Side-chain swaps in an antibody against HypC

The target is hydrogenase maturation factor HypC from Rhizobium leguminosarum bv. viciae.

Target sequence: MCLAIPVQVKELLPDNMAKVTLDGVSKIVSTALVDDVKVGDYVVLHVGYALAKIDPEEAERTLALIRERAMGDAA

Starting antibody Fv, numbered sequentially along each chain: VH: EVQLVQSGAEVKKPGSSVKVSCKASGGSLSKYYDSWVRQAPGQGLEWMGGIVPTVGITNYAQKFQGRVTITADESTSTAYMELSSLRSEDTAVYYCAREDLKLLSADIWGQGTLVTVSS VL: NFMLTQPHSVSESPGKTVTISCTRSSGISLIFDVYWYQQRPGSAPTTVIYRVDKRASGVPDRFSGSIDSSSNSASLTISGLKTEDEADYYCQSYDDIEARSVFGGGTKLTVL

Predicted structure:
Amino acid sequence: MCLAIPVQVKELLPDNMAKVTLDGVSKIVSTALVDDVKVGDYVVLHVGYALAKIDPEEAERTLALIRERAMGDAA
Amino acid sequence: EVQLVQSGAEVKKPGSSVKVSCKASGGSLSKYYDSWVRQAPGQGLEWMGGIVPTVGITNYAQKFQGRVTITADESTSTAYMELSSLRSEDTAVYYCAREDLKLLSADIWGQGTLVTVSS
Amino acid sequence: NFMLTQPHSVSESPGKTVTISCTRSSGISLIFDVYWYQQRPGSAPTTVIYRVDKRASGVPDRFSGSIDSSSNSASLTISGLKTEDEADYYCQSYDDIEARSVFGGGTKLTVL
């Protein structure tokens, strides 16, 4: 199953960059691999790059699974 | 089958620079993350930095910031790592590795390039 | 920034099972996405496990990867040990927020 981390785009920046957030932490990442990124989109990260856009519902489901595994809950 | 073929071994004097190449055979129009990893004699693997060749954006390990430059030439399917101000502790085997960012499949590794720094 | 800690060495008899641990020191990321590499003497590393539990092409199914949800660690498990499995094994993970890659110190597996 996909283990890429979903983050939300908060601000678009020049040169195919974007400010994203996860758990209150902001970071600037490259969007050069993904077309038509908009503020509010969810993207999945790998090595500081957004790889793809993801539906908000799918993003929240993925985050829930990640949090469950991190807290030691039954799969 | 894609292979990564690196340039040959080099012997360098302290204070000089080395540029190691990594050529992909059988390349495609996919998007790749090429990373550089070194291994000093008897030591473990140490990440130096990486590049996405199609866009030229790089990231570097803090330890090497200011001394390492990673570049790529898409027309020849070749990535380069240049390390400056060489010292004896830079003696190592330098590896390139490639991940396909579309498939997110297993990395493939080059054969390694021995760089020896001695007076 | 985090570190990955592996045991320096492990050993076990042919036919038995060994587990190599990889423990992340601390981290702000909820994801522990782990890669495992095998390196035989004089050779380049090769990928055995990627993205926690996926085997690279040609890797036998006796190699498996897992996450231990209670201890911020990952494991490489090799069952039915063969003498050809004797090698150094490295774990590696990414810090996707800081855009960094981190390797464990490596584990020498001896099959005796």

All structures and binding outcomes here are predictions, with no measurements behind them.

Should histidine in place of heavy-chain Lys31 and tyrosine in place of light-chain Asp33 go into affinity maturation? The lysine rests on target Leu33, and the aspartate grazes target Leu3. They are optional: predicted binding seems unaffected, so the starting design remains the reference, the best so far. In a different pose, both new residues form hydrogen bonds, to the target's Leu51 backbone and Thr62 respectively, without evident benefit.

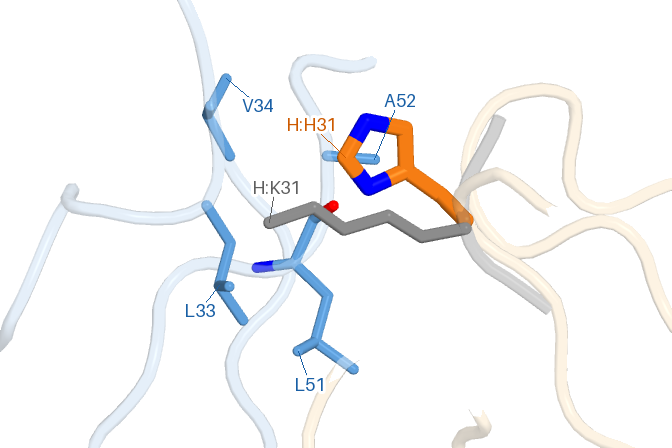
Histidine (orange) in place of heavy-chain Lys31 (gray) near target Leu33, Leu51 and Ala52 (blue), with the old binder overlaid on the new pose. Throughout, dashed lines are the polar contacts of just the one model drawn; the text follows the consensus of the predictions, so the two can differ.

Are tyrosine in place of light-chain Arg51 and lysine in place of light-chain Val52 good or bad news? The arginine brushes target Cys2 and Leu3, and the valine leans on that leucine. Neither: predicted binding is similar, and the reference stays. No reliable pose emerges to explain why.

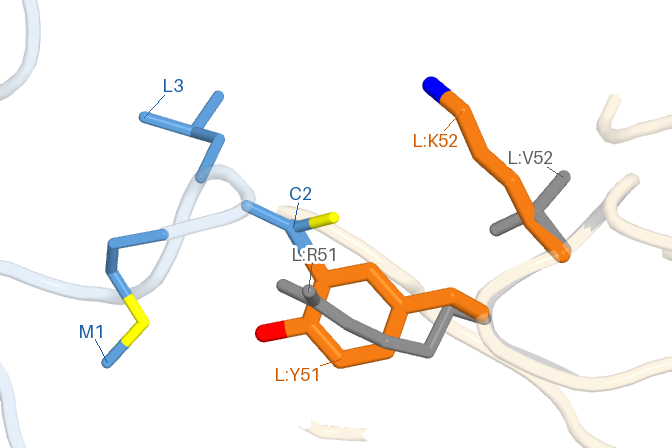
Tyrosine and lysine in place of light-chain Arg51 and Val52, overlaid near target Met1, Cys2 and Leu3.

Do leucine in place of light-chain Ile31 and glutamate in place of light-chain Lys54 enhance affinity? The isoleucine touches target Ala4, Ile5 and Ile66, while the lysine scarcely reaches target Met1. No, computed affinity is comparable, and neither is kept. Leucine meets target Ile5 and Leu22, and glutamate hydrogen-bonds to the target's first two backbone positions, perhaps too flexible a region to reward it.

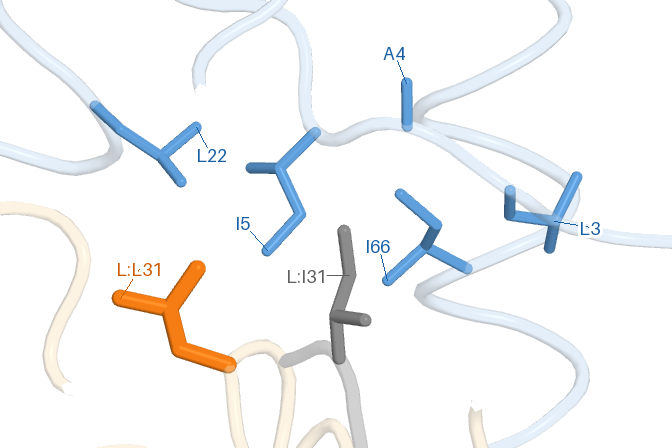
Leucine in place of light-chain Ile31, near target Ile5, Leu22 and Ile66.

Is a mutant with histidine in place of heavy-chain Lys31 and tryptophan in place of light-chain Ile97 a stronger binder? The old residues touch target Leu33 and Lys27, respectively. Yes, it is predicted to be stronger and becomes the reference. The pose shifts, with histidine still on target Leu33. Tryptophan spreads across target Val7, Thr21, Leu22, Val25, Ser26, Lys27 and Leu45, and its backbone hydrogen-bonds to that lysine. Covering this largely nonpolar patch with a broad ring plausibly helps, though neither swap is tested alone.

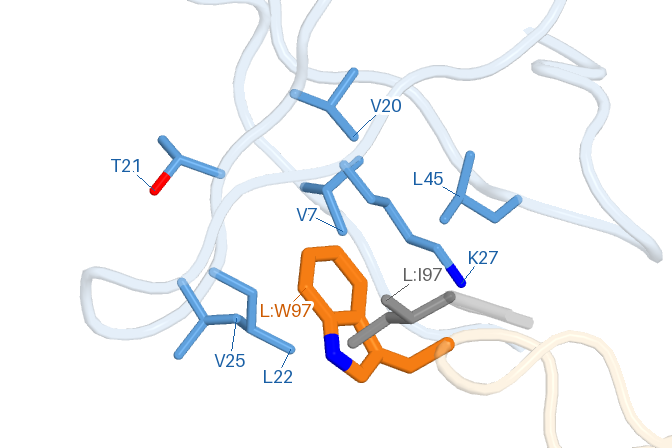
Tryptophan in place of light-chain Ile97, near target Val7, Leu22, Val25, Lys27 and Leu45.

Do tyrosine in place of light-chain Phe32 and leucine in place of light-chain Glu98 disrupt or promote association? The phenylalanine lies against target Cys2 and Leu3, and the glutamate skims target Lys27. Modelled association is slightly disrupted, so both are dropped. Tyrosine touches target Leu3 and Ile5, while leucine finds no lasting partner. The shifted pose loses the hydrogen bond from light-chain Asp96 to target His46, which may explain the dip.

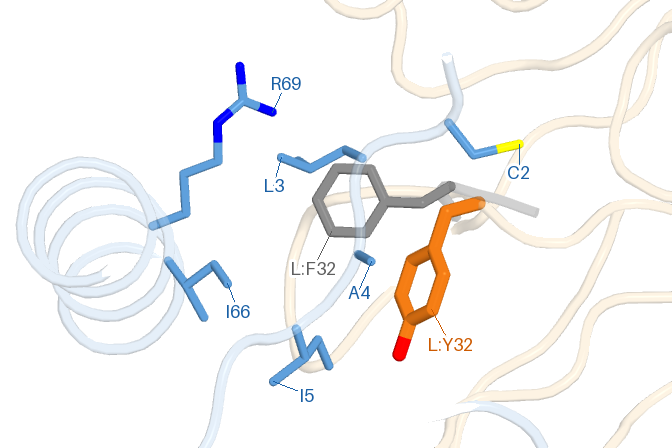
Tyrosine in place of light-chain Phe32, near target Cys2, Leu3 and Ile5.

Are isoleucine in place of heavy-chain Leu101, tyrosine in place of light-chain Phe32 and glutamate in place of light-chain Ala99 likely to make the binder stickier? On the target, the leucine contacts Leu33, Val47 and Tyr49, the phenylalanine contacts Cys2 and Leu3, and the alanine grazes Lys27, Val47 and Gly48. Yes, this mutant is expected to be stickier and becomes the reference. Isoleucine keeps the same nonpolar partners, tyrosine meets target Leu3 and Ile5, and glutamate just reaches target Lys27. Light-chain Asp33 and Tyr35 gain hydrogen bonds to target His46. Those bonds and charge attraction to the lysine may help, but no single swap can be credited.

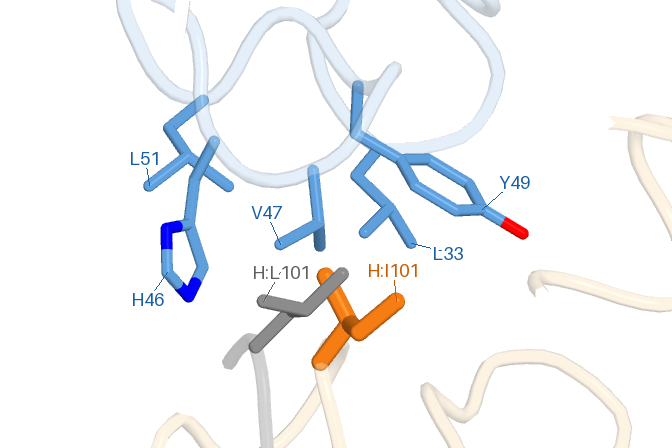
Isoleucine in place of heavy-chain Leu101, near target Leu33, Val47 and Tyr49.

Should glutamine in place of heavy-chain His31 and tyrosine in place of light-chain Gly27 go forward? The histidine touches target Leu33 and hydrogen-bonds to target Tyr49, while the glycine brushes target Asp73. No, they seem to undermine predicted binding. Glutamine keeps the packing but loses the hydrogen bond, a possible cause, and the new tyrosine hardly engages the target.

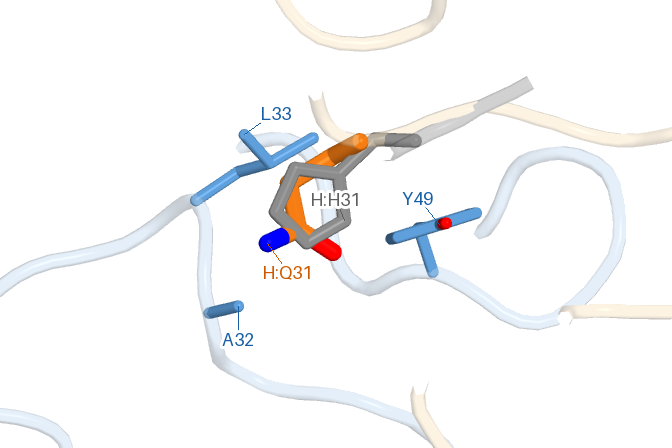
Glutamine in place of heavy-chain His31, near target Ala32, Leu33 and Tyr49.

Are phenylalanine in place of heavy-chain His31 and glutamine in place of light-chain Trp97 good or bad news? The histidine bonds to target Tyr49, and the tryptophan covers the patch around target Leu22. They are bad news for predicted binding, and the reference stands. In a different pose, phenylalanine only skims the target and glutamine makes no stable contact. Giving up both a hydrogen bond and broad nonpolar packing probably costs too much.

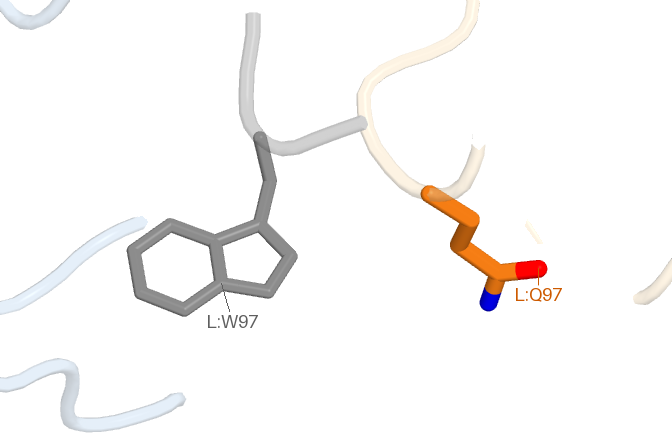
Glutamine in place of light-chain Trp97, overlaid with no target residue close enough to draw.

Do asparagine in place of heavy-chain Val55 and tryptophan in place of heavy-chain Ile101 enhance affinity? Both old residues touch target Tyr49, and the isoleucine also meets target Leu33 and Val47. No, computed affinity is diminished, and both are discarded. The pose changes, leaving tryptophan on target Leu3 and Ala52 and asparagine scarcely engaged. The surface around target Tyr49 may prefer moderately sized nonpolar residues at these positions.

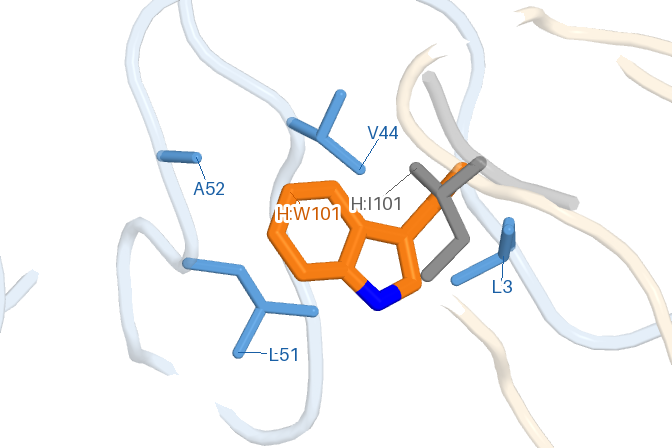
Tryptophan in place of heavy-chain Ile101, overlaid near target Leu3, Leu51 and Ala52.

Is a mutant with phenylalanine in place of heavy-chain Thr54, serine in place of light-chain Tyr35 and isoleucine in place of light-chain Trp97 stronger? On the target, the threonine grazes Tyr49, the tyrosine hydrogen-bonds to His46, and the tryptophan covers the Leu22 patch. No, it is predicted to bind about as well and is not adopted. Serine loses steady contact, while isoleucine keeps only target Leu22 and the backbone bond to target Lys27. Phenylalanine's new packing against target Ala32 and Tyr49 may compensate.

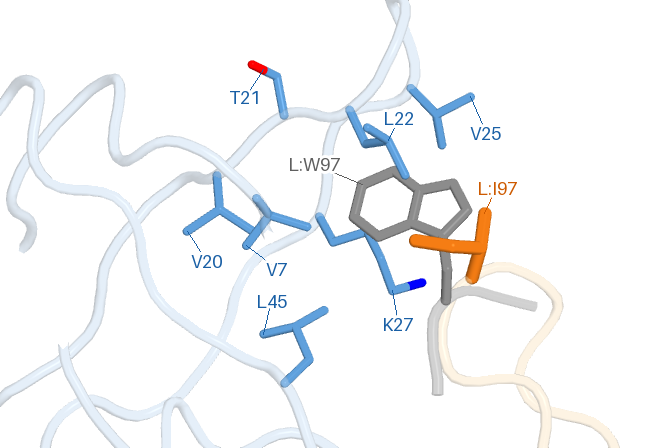
Isoleucine in place of light-chain Trp97, near target Val7, Leu22 and Lys27.

Are leucine in place of heavy-chain Val55 and proline in place of light-chain Ala56 likely to make the binder stickier? The valine touches target Tyr49, and the alanine has no regular partner. Yes, the mutant is modelled as stickier and becomes the reference. The longer leucine reaches target Ser30 and Gly48 as well as Tyr49, and light-chain Ser70 gains a backbone hydrogen bond to target Arg69. Wider packing may help, though proline, still without steady contact, could contribute by stiffening its loop.

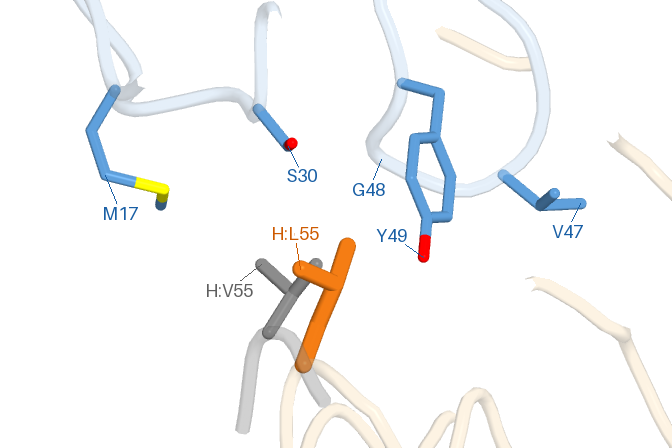
Leucine in place of heavy-chain Val55, near target Ser30, Gly48 and Tyr49.

Should leucine in place of heavy-chain Ile101 and serine in place of light-chain Ile28 go forward? The first isoleucine contacts target Leu33, Val47 and Tyr49, and the second target Ala70. They are optional: predicted binding seems unaffected, and the reference stays. The swapped positions lose target Leu33 and Ala70, perhaps offset by new light-chain contacts with target Met1 and Leu3.

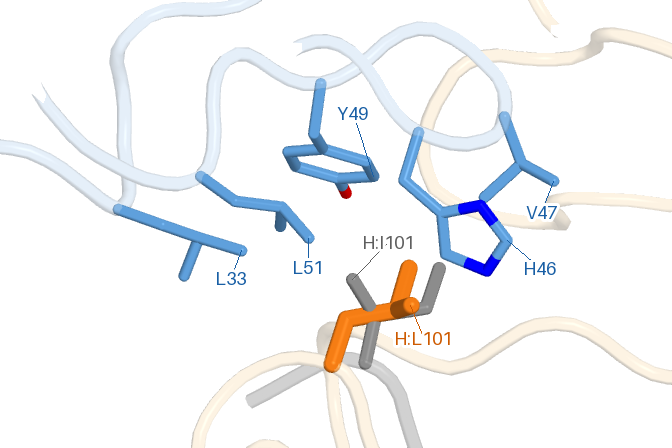
Leucine in place of heavy-chain Ile101, near target Leu33, Val47 and Tyr49.

Are valine in place of light-chain Ile28 and isoleucine in place of light-chain Arg51 good or bad news? The old isoleucine rests on target Ala70, and the arginine brushes target Cys2 and Leu51. Neither: computed binding is similar, so they are left out. Valine only grazes target Arg69, and the new isoleucine has no steady partner. Neighboring residues trade contacts, apparently evenly.

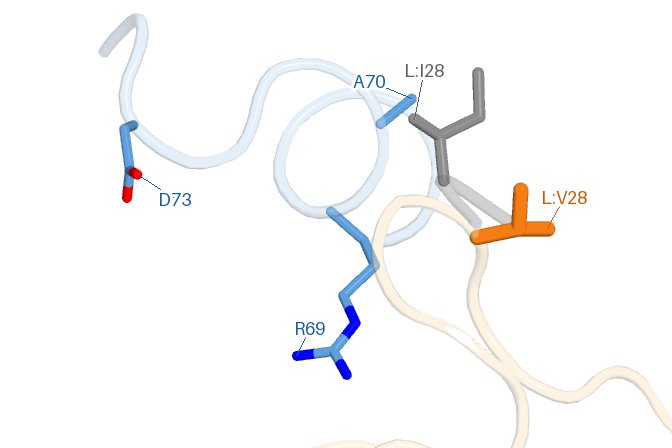
Valine in place of light-chain Ile28, near target Arg69, Ala70 and Asp73.

Do arginine in place of heavy-chain Tyr33 and isoleucine in place of light-chain Ser29 enhance affinity? The tyrosine lies on target Val47, and the serine has no lasting contact. No, predicted affinity is comparable, and the reference holds. Arginine still meets target Val47, possibly through its hydrocarbon stem, while isoleucine remains unengaged.

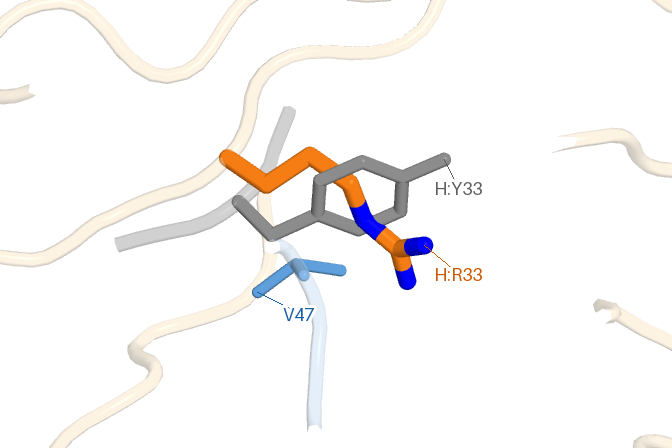
Arginine in place of heavy-chain Tyr33, beside target Val47.

The overall best carries heavy-chain His31, Leu55 and Ile101 with light-chain Tyr32, Pro56, Trp97 and Glu99. It is predicted to bind far better than the start, with moderate confidence in its modelled interface.

Final sequence: VH: EVQLVQSGAEVKKPGSSVKVSCKASGGSLSHYYDSWVRQAPGQGLEWMGGIVPTLGITNYAQKFQGRVTITADESTSTAYMELSSLRSEDTAVYYCAREDIKLLSADIWGQGTLVTVSS VL: NFMLTQPHSVSESPGKTVTISCTRSSGISLIYDVYWYQQRPGSAPTTVIYRVDKRPSGVPDRFSGSIDSSSNSASLTISGLKTEDEADYYCQSYDDWEERSVFGGGTKLTVL

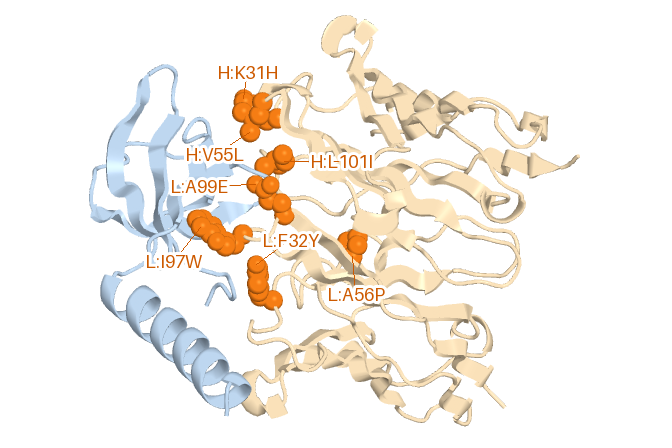
The final complex, with the target pale blue, the binder pale orange and changed side chains as orange spheres.

What does HypC want from a binder? The predictions favor a large hydrophobic residue at light-chain 97 over the target's Leu22 patch, although isoleucine is tolerated alongside other swaps. Around target Tyr49, they favor medium aliphatic residues at heavy-chain 55 and 101 and a hydrogen-bonding histidine at heavy-chain 31. Acidic residues supply polar contacts: heavy-chain Glu99 and light-chain Asp33 and Asp96 hydrogen-bond to target His46, and light-chain Glu99 forms a salt bridge with target Lys27 in the final model. Though tested only in combinations, the swaps that the predictions chiefly discourage are glutamine at light-chain 97, glutamine or phenylalanine at heavy-chain 31, asparagine at heavy-chain 55 and tryptophan at heavy-chain 101.